Target, the toxin RelG: MTWDVRFSDAALRGLDRLPVRIAQAVIEFITRTLPENPLRMSKPLQRDFEGLRSARRGDYRVFFSLNEEAGTLLVVRIAHRRDAYRPPAPTA

Starting antibody Fv: VH: QITLKESGPTLVKPTQTLTLTCTFSGFSLSTDDVSLSWIRQPPGKALEWLASIYDDDEISYNPSLKSRLTVTKDTSKNQVVLTMTNMDPVDTATYYCARYRAYSFDYWGQGTLVTVSS VL: DIQMTQSPSSLSTSVGDRVTITCRASQDNLNALAWYQQKPGKAPKLLIYDASKLQSGVASRFSGSGSGTDFTFTISSLQPEDVATYFCQQGLSSRITFGQGTKLEIK

Predicted starting complex, target first:
Amino acid sequence: MTWDVRFSDAALRGLDRLPVRIAQAVIEFITRTLPENPLRMSKPLQRDFEGLRSARRGDYRVFFSLNEEAGTLLVVRIAHRRDAYRPPAPTA
Amino acid sequence: QITLKESGPTLVKPTQTLTLTCTFSGFSLSTDDVSLSWIRQPPGKALEWLASIYDDDEISYNPSLKSRLTVTKDTSKNQVVLTMTNMDPVDTATYYCARYRAYSFDYWGQGTLVTVSS
Amino acid sequence: DIQMTQSPSSLSTSVGDRVTITCRASQDNLNALAWYQQKPGKAPKLLIYDASKLQSGVASRFSGSGSGTDFTFTISSLQPEDVATYFCQQGLSSRITFGQGTKLEIK
């Protein structure tokens, strides 16, 4: 399945807070690596984060959801591992 | 129908504070991934993004202007207010509010020309 | 911040000609690129979003292509009513930036 990658406004704000080189590496991971097998490369989240998955790229965590009907991979939040498990970001 | 309209003074003196109001209808700012931005355009020049207010009530400001900008909203009136302090003649521009969705601005207000002069 | 370099800055051509305008982003912008038309005294009008998708109600002679850093806007056959300034806009960064515009005139 080919995934159409989209970013929420909150995810884009998270990217803008990162150093440029790190943001570029995280975007490359999200757009080129993660879509190849998002289920294998991520873990499902529970409770307040139900319906989201978390993938790791270095010290950063990428929170996203999958809409199989639409073929969309929606990134909802990007955070440093130290801050990654705070209350859930808005879902699309 | 989705509409946006800017209102406020058209003439401001240097050092004064500009207050502009965007009144909108036909959509809600609480809709997921719908946001509203303030954008200005000096005569004959490129558009410059000033600030955005998002569906989660967070606000982003243009870093070069952040110390001068404040955005607030009044949900009961469908209004978003821009305040810009210490106005200077270089700030003379048409000021727009616009709806942002899916990485683009699909609806714009008509704009209001603000002239900053002595 | 993502810088948008738009070219040409102005263009004068004939009705019926093919018009091509380019934008280059300083960073990979994926497909998050929009094109706008702005006539004097008016707000911009969205023409193309996601680099290549035509906005509802926009004439089919307008098109967009490209991804990553290099994007092209095309008018397949210039009409008199297309006299305007055209801008690109990147949407991958929440710190939104616009191209400086291309002023299109008819000879």

The site on RelG comprised a strand bearing Arg6 and Phe7, the loop residue Ser8, and a helical stretch presenting Asp9, Leu12, Arg13 and Asp16. Helical Ile27 and Thr31 and the C-terminal Thr91 and Ala92 lay nearby. Binder residues are labelled VH or VL and numbered sequentially along each chain; residues without a chain label belong to RelG. All structures and outcomes were computed, and none was tested experimentally. Each variant was compared with the baseline, the best design up to that point.

The variant combining VH Y103F and VL L92R was predicted to come out far behind the starting baseline. VH Tyr103 in CDR-H3 had packed against Arg6 and Leu12 and hydrogen-bonded to the Phe7 backbone, while VL Leu92 in CDR-L3 lay against Phe7. The variant had no reliable pose. Either removing the hydroxyl or placing a charge beside Phe7 could have been responsible.

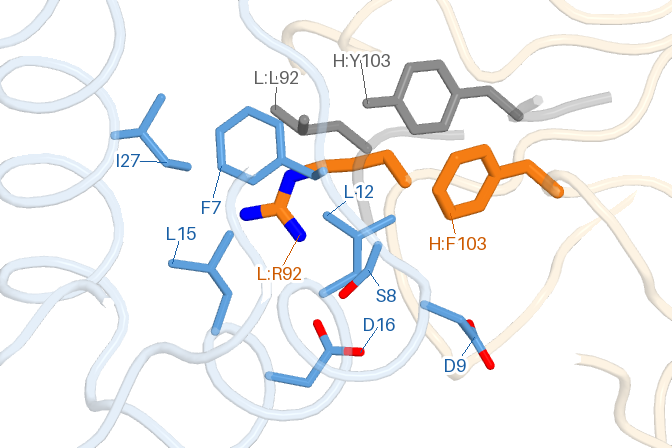
VH Y103F and VL L92R are shown near Phe7, Leu12 and Asp16, with old side chains gray, new ones orange and RelG residues blue. Throughout, dashed lines are the polar contacts of just the one model drawn; the discussion ignores those that don't recur across predictions.

VL S94K left the Fv a much weaker predicted binder. VL Ser94 in CDR-L3 had hydrogen-bonded to Asp16 through its backbone and side chain, and the lysine variant could not be placed confidently. Although lysine complements aspartate in charge, it probably could not reproduce this short-range geometry.

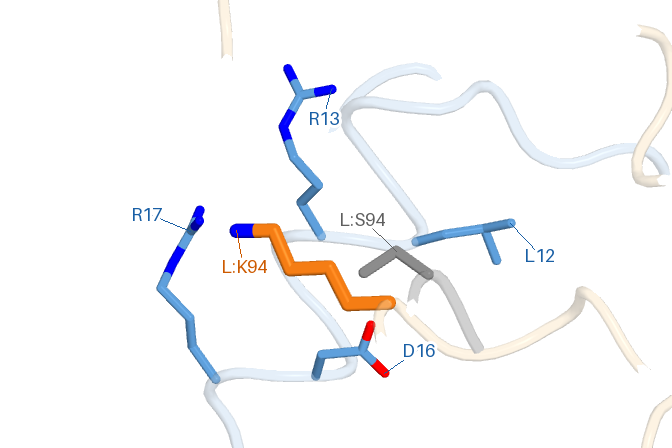
VL S94K is overlaid on the baseline pose beside Leu12, Arg13, Asp16 and Arg17.

The variant with VL D28Q and VL S94R was expected to bind far less avidly than the baseline. In an altered pose, VL Gln28 in CDR-L1 reached Ile27, whereas the aspartate had lacked a stable contact. VL Arg94 lay against Asp16 without the serine's hydrogen bonds and approached the like-charged Arg17, a plausible but unisolated cause.

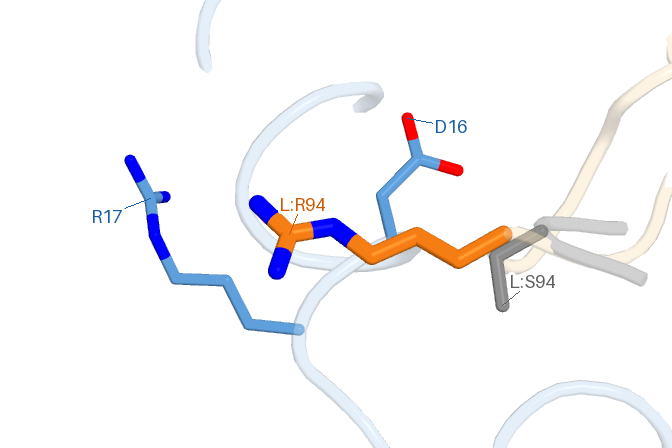
VL S94R is shown with Asp16 and Arg17, the old binder overlaid on the new pose.

The binder bearing VH D33Y was predicted to stick to RelG far worse than the baseline. VH Asp33 in CDR-H1 had rested against Ser8, close to Asp9. Tyrosine removed that pairing of negative charges but gave no dependable pose, suggesting that the ring was too bulky here.

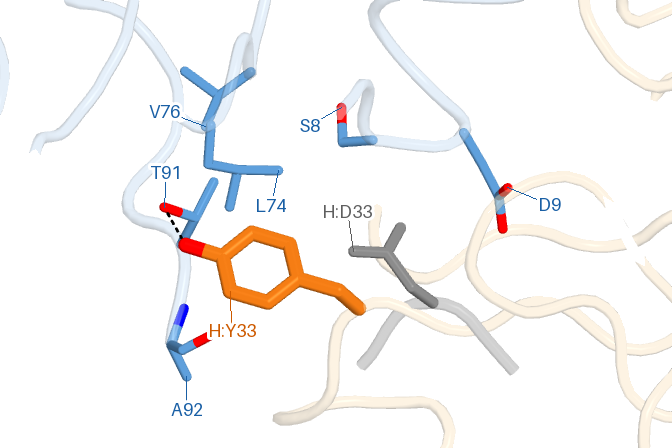
VH D33Y is shown with Ser8, Asp9, Leu74 and Val76.

The binder with VL Q27T and VL D50Q greatly underperformed the baseline in the predictions. VL Gln27 in CDR-L1 had only grazed Gln24, whereas VL Asp50 in CDR-L2 formed a salt bridge with Arg6. The new pose was uncertain. Loss of the bridge seemed the likelier cause, although the edits were not separated.

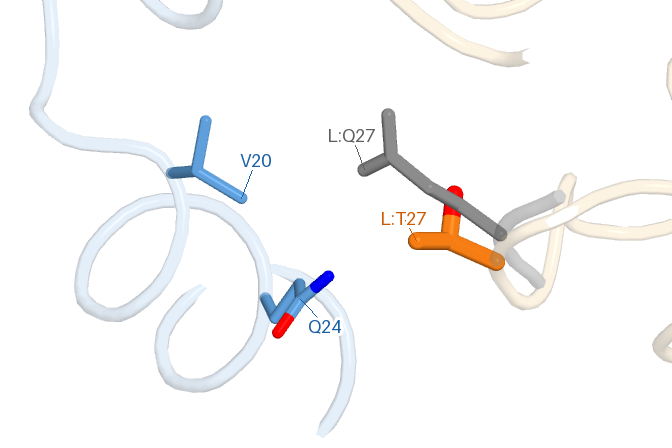
VL Q27T is shown with Val20 and Gln24.

VL A32M was predicted to come out ahead of the baseline and was carried forward. The alanine in CDR-L1 had made no consistent contact, but methionine reached Phe7, while VL Leu92 lost its contact with that ring. The longer, flexible nonpolar side chain probably covered the aromatic surface better.

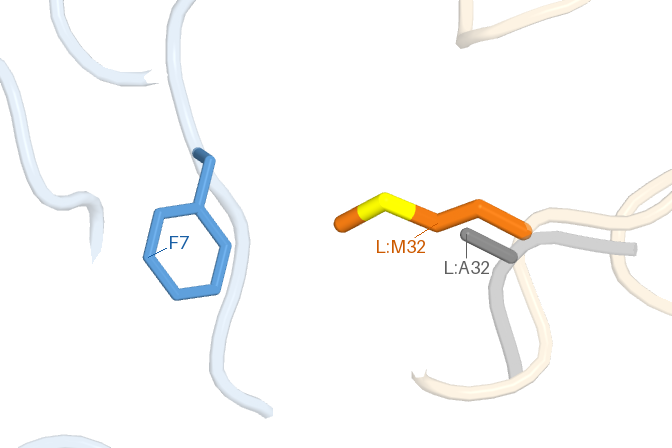
VL A32M is shown with Phe7.

VH E58D with VL S93K left the Fv a stronger predicted binder, and both edits were kept. In the baseline, VH Glu58 in CDR-H2 had formed salt bridges with Arg13 and Arg17; the shorter aspartate retained only the packing and bridge to Arg13. VL Ser93 in CDR-L3 had hydrogen-bonded to Asp16, which the lysine merely brushed. These contacts did not explain the gain, and neither edit could be credited alone.

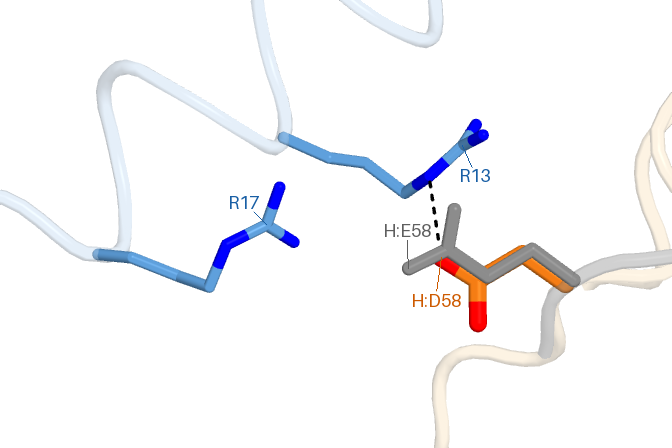
VH E58D is shown with Arg13 and Arg17.

On this new baseline, the VH D33Y variant was again expected to bind far less avidly. Replacing the aspartate beside Ser8 once more left the pose unresolved, so the intervening edits had apparently made no room for a ring.

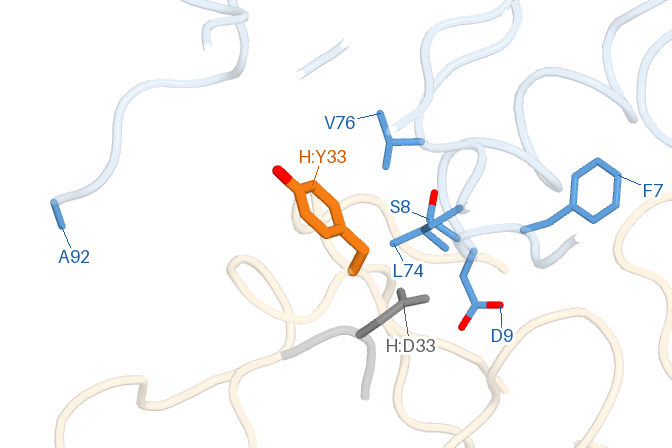
VH D33Y is shown with Phe7, Ser8, Asp9 and Ala92.

The binder bearing VL S94N was predicted to adhere far more weakly than the baseline. No trustworthy pose emerged. Asparagine can form hydrogen bonds, but its larger amide probably could not meet Asp16 as the serine hydroxyl had.

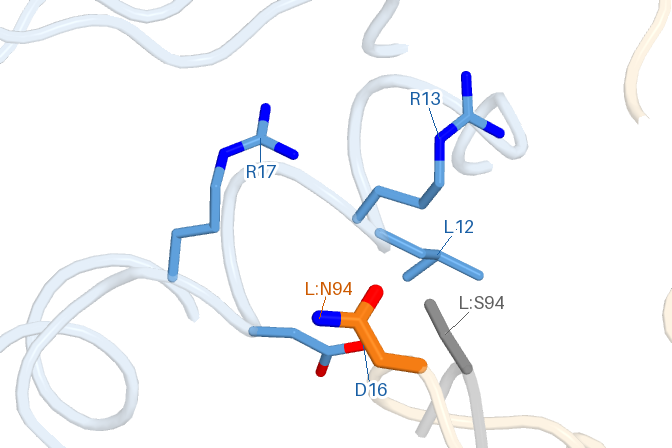
VL S94N is overlaid on the baseline pose beside Leu12, Arg13, Asp16 and Arg17.

The binder with VH S35R fell far short of the baseline in computed binding. VH Ser35 in CDR-H1 had made only marginal contact with Asp9. Arginine could in principle pair with that acid, but the variant lacked a credible pose, perhaps because the space was too small.

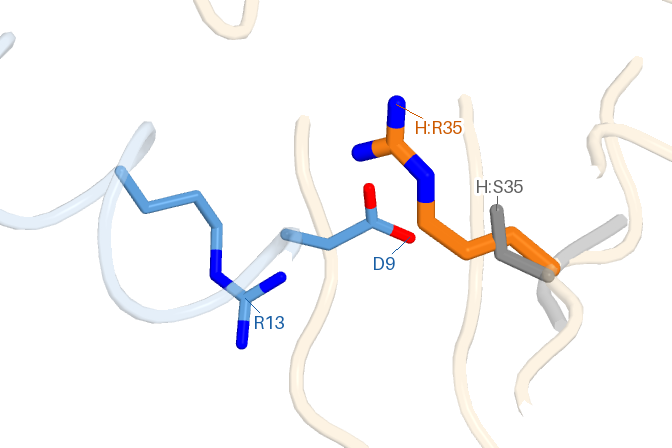
VH S35R is overlaid on the baseline pose beside Asp9 and Arg13.

VH A102D with VL S94M was predicted to come out about level with the baseline and was not carried forward. VH Asp102 in CDR-H3 turned a glancing contact with Arg6 into a salt bridge, and VH Ser35 gained a hydrogen bond to Asp9. VL Met94 lost the side-chain hydrogen bond to Asp16 but kept the backbone one and packed against Leu12, Arg13 and Asp16. Gains and losses may have cancelled, so methionine alone was not shown to be harmless.

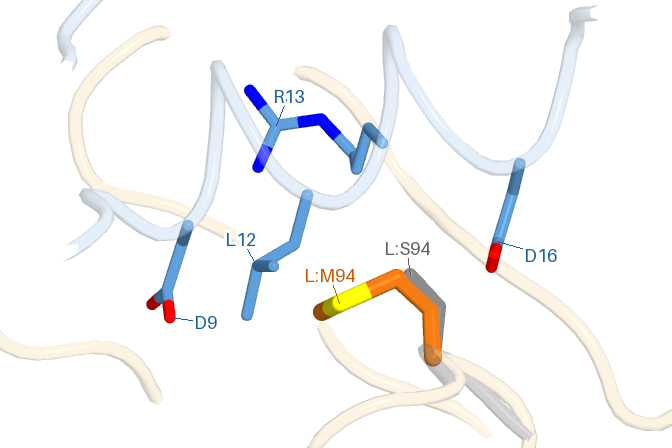
VL S94M is shown with Asp9, Leu12, Arg13 and Asp16.

VH S60R left the Fv a far weaker predicted binder. VH Ser60 in CDR-H2 had lightly touched Arg13, and the variant could not be positioned reliably. A large cation here may have repelled Arg13 and Arg17.

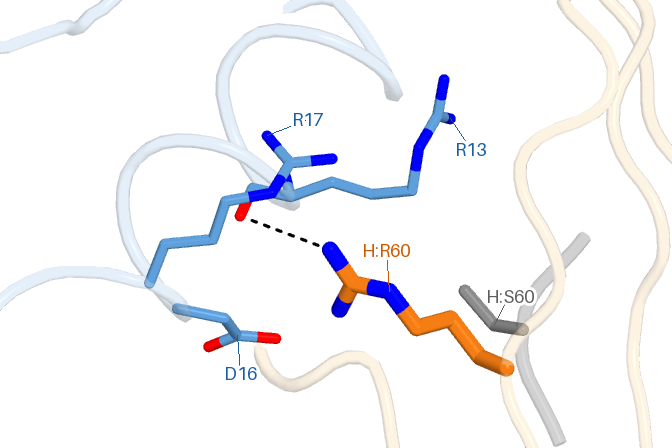
VH S60R is shown with Arg13, Asp16 and Arg17.

The VL S94Y variant was expected to bind much less avidly than the baseline. Its pose was uncertain, but a rigid ring probably could not fit where serine had hydrogen-bonded to Asp16, even though flexible methionine had been accommodated alongside VH A102D.

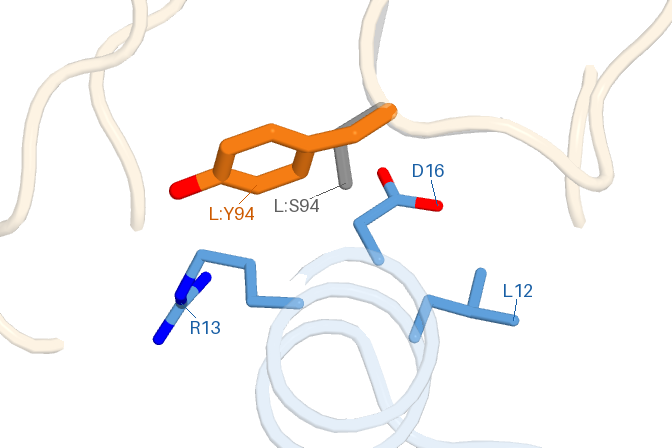
VL S94Y is shown with Leu12, Arg13 and Asp16.

The binder bearing VH Y54D was predicted to hold RelG far less well than the baseline. VH Tyr54 in CDR-H2 had packed against Asp9 and Arg13, and the variant had no well-defined pose. Aspartate presumably gave up that broad contact while bringing a negative charge toward Asp9.

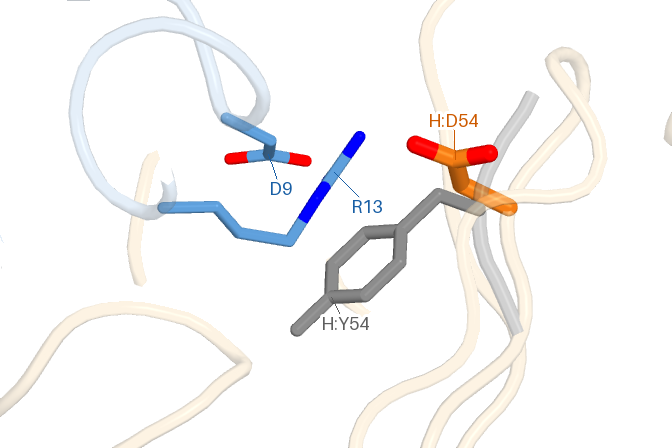
VH Y54D is overlaid on the baseline pose beside Asp9 and Arg13.

The binder with VH D32I was predicted to outbind the baseline and replaced it. VH Asp32 in CDR-H1 had no persistent partner, whereas isoleucine packed against Thr91 and Ala92. This added nonpolar contact probably outweighed a new approach of VH Asp55 to the like-charged Asp9.

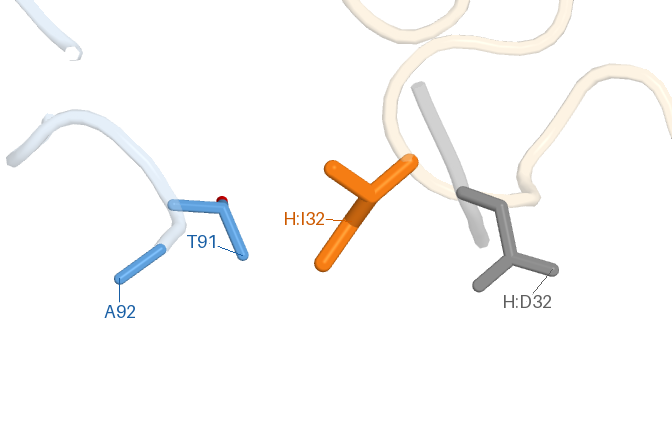
VH D32I is shown with Thr91 and Ala92.

VH I32G was predicted to come out behind that baseline. Glycine scarcely reached Thr91, and neighbouring VH Asp33 lost its packing against Ser8 and its hydrogen bond to the Asp9 backbone, along with its proximity to that residue's charge. Isoleucine may therefore have positioned the loop as well as providing contact.

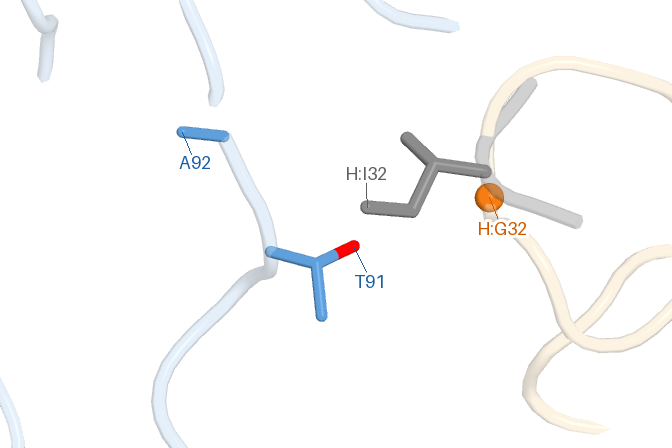
VH I32G is shown with Thr91 and Ala92.

VH Y54F with VL S94G left the Fv a much weaker predicted binder. VH Phe54 preserved the packing against Asp9 and Arg13, but VL Gly94 lost the hydrogen bonds to Asp16 and only skimmed Leu12. New packing of VH Asp33 against Asp9, and of VL Lys93 against Leu15 and Asp16, evidently did not compensate. The contacts pointed to the glycine, although a role for the tyrosine hydroxyl could not be excluded.

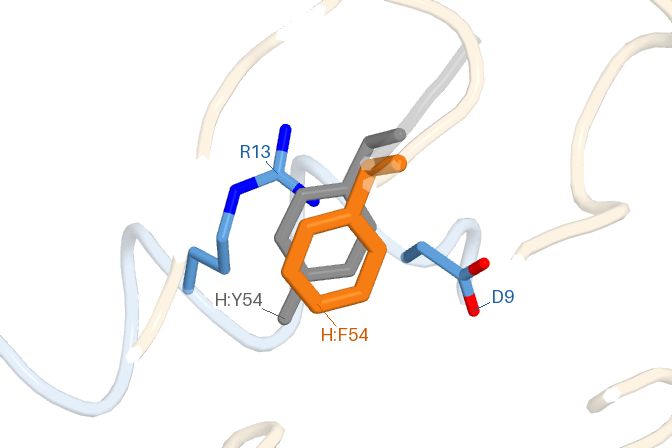
VH Y54F is shown with Asp9 and Arg13.

The VH Y54Q variant was expected to bind far less avidly than the baseline. Glutamine packed against Arg13 and hydrogen-bonded to it, but no longer lay against Asp9. An added polar bond was apparently a poor substitute for a ring spanning these helical residues.

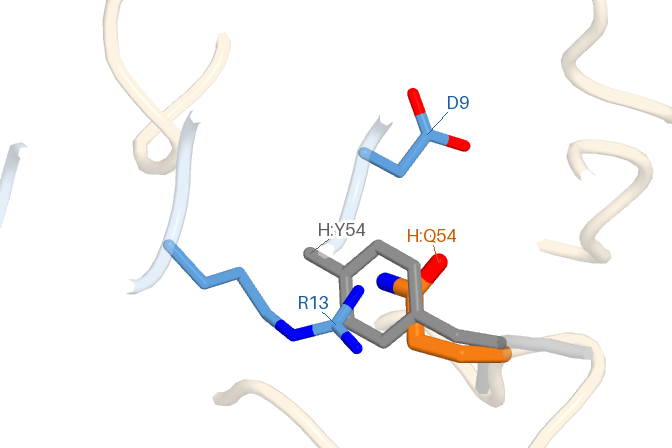
VH Y54Q is shown with Asp9 and Arg13.

The best design overall carried VH D32I, VH E58D, VL A32M and VL S93K. It was predicted to bind far better than the start, and its interface was modelled with confidence.

Final Fv: VH: QITLKESGPTLVKPTQTLTLTCTFSGFSLSTIDVSLSWIRQPPGKALEWLASIYDDDDISYNPSLKSRLTVTKDTSKNQVVLTMTNMDPVDTATYYCARYRAYSFDYWGQGTLVTVSS VL: DIQMTQSPSSLSTSVGDRVTITCRASQDNLNMLAWYQQKPGKAPKLLIYDASKLQSGVASRFSGSGSGTDFTFTISSLQPEDVATYFCQQGLKSRITFGQGTKLEIK

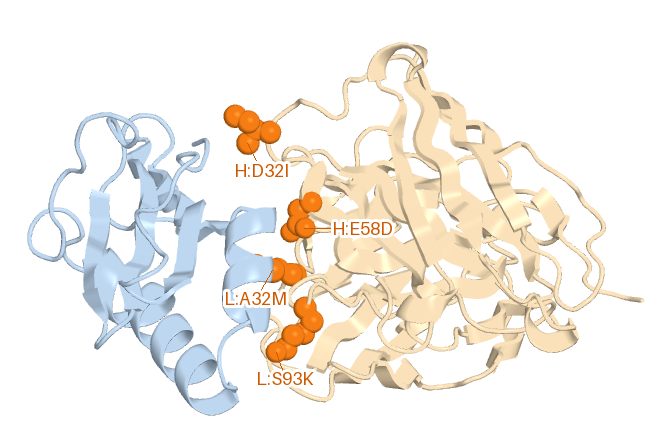
The final complex is shown with RelG pale blue, the binder pale orange and side chains that differ from the start as orange spheres.

The predictions favored a binder that met RelG's arginines with acids: VL Asp50 at Arg6, and VH Asp56 and VH Asp58 at Arg13. They favored an aromatic ring across Asp9 and Arg13, supplied by VH Tyr54, and a small hydrogen-bonding side chain at Asp16, supplied by VL Ser94. VH Tyr103 packed against Arg6, Phe7 and Leu12 and bonded to the Phe7 backbone, although neither it nor VL Asp50 was edited alone. VL Leu30 covered Phe7 and Ile27. The gains traceable to single edits came from nonpolar side chains at previously unengaged positions: VL Met32, which lay against Phe7 and Leu12 in the final complex, and VH Ile32, against Thr91 and Ala92. VH Asp58 and VL Lys93 were supported only as a pair.

The predictions disfavored tyrosine at VH 33, arginine at VH 35 or VH 60, aspartate or glutamine at VH 54, and glycine at VH 32. Every variant replacing VL Ser94 fared far worse, except methionine paired with VH A102D. Near this site's closely spaced acidic and basic residues, an opposite charge alone was not enough, and side-chain size and geometry appeared to matter as well.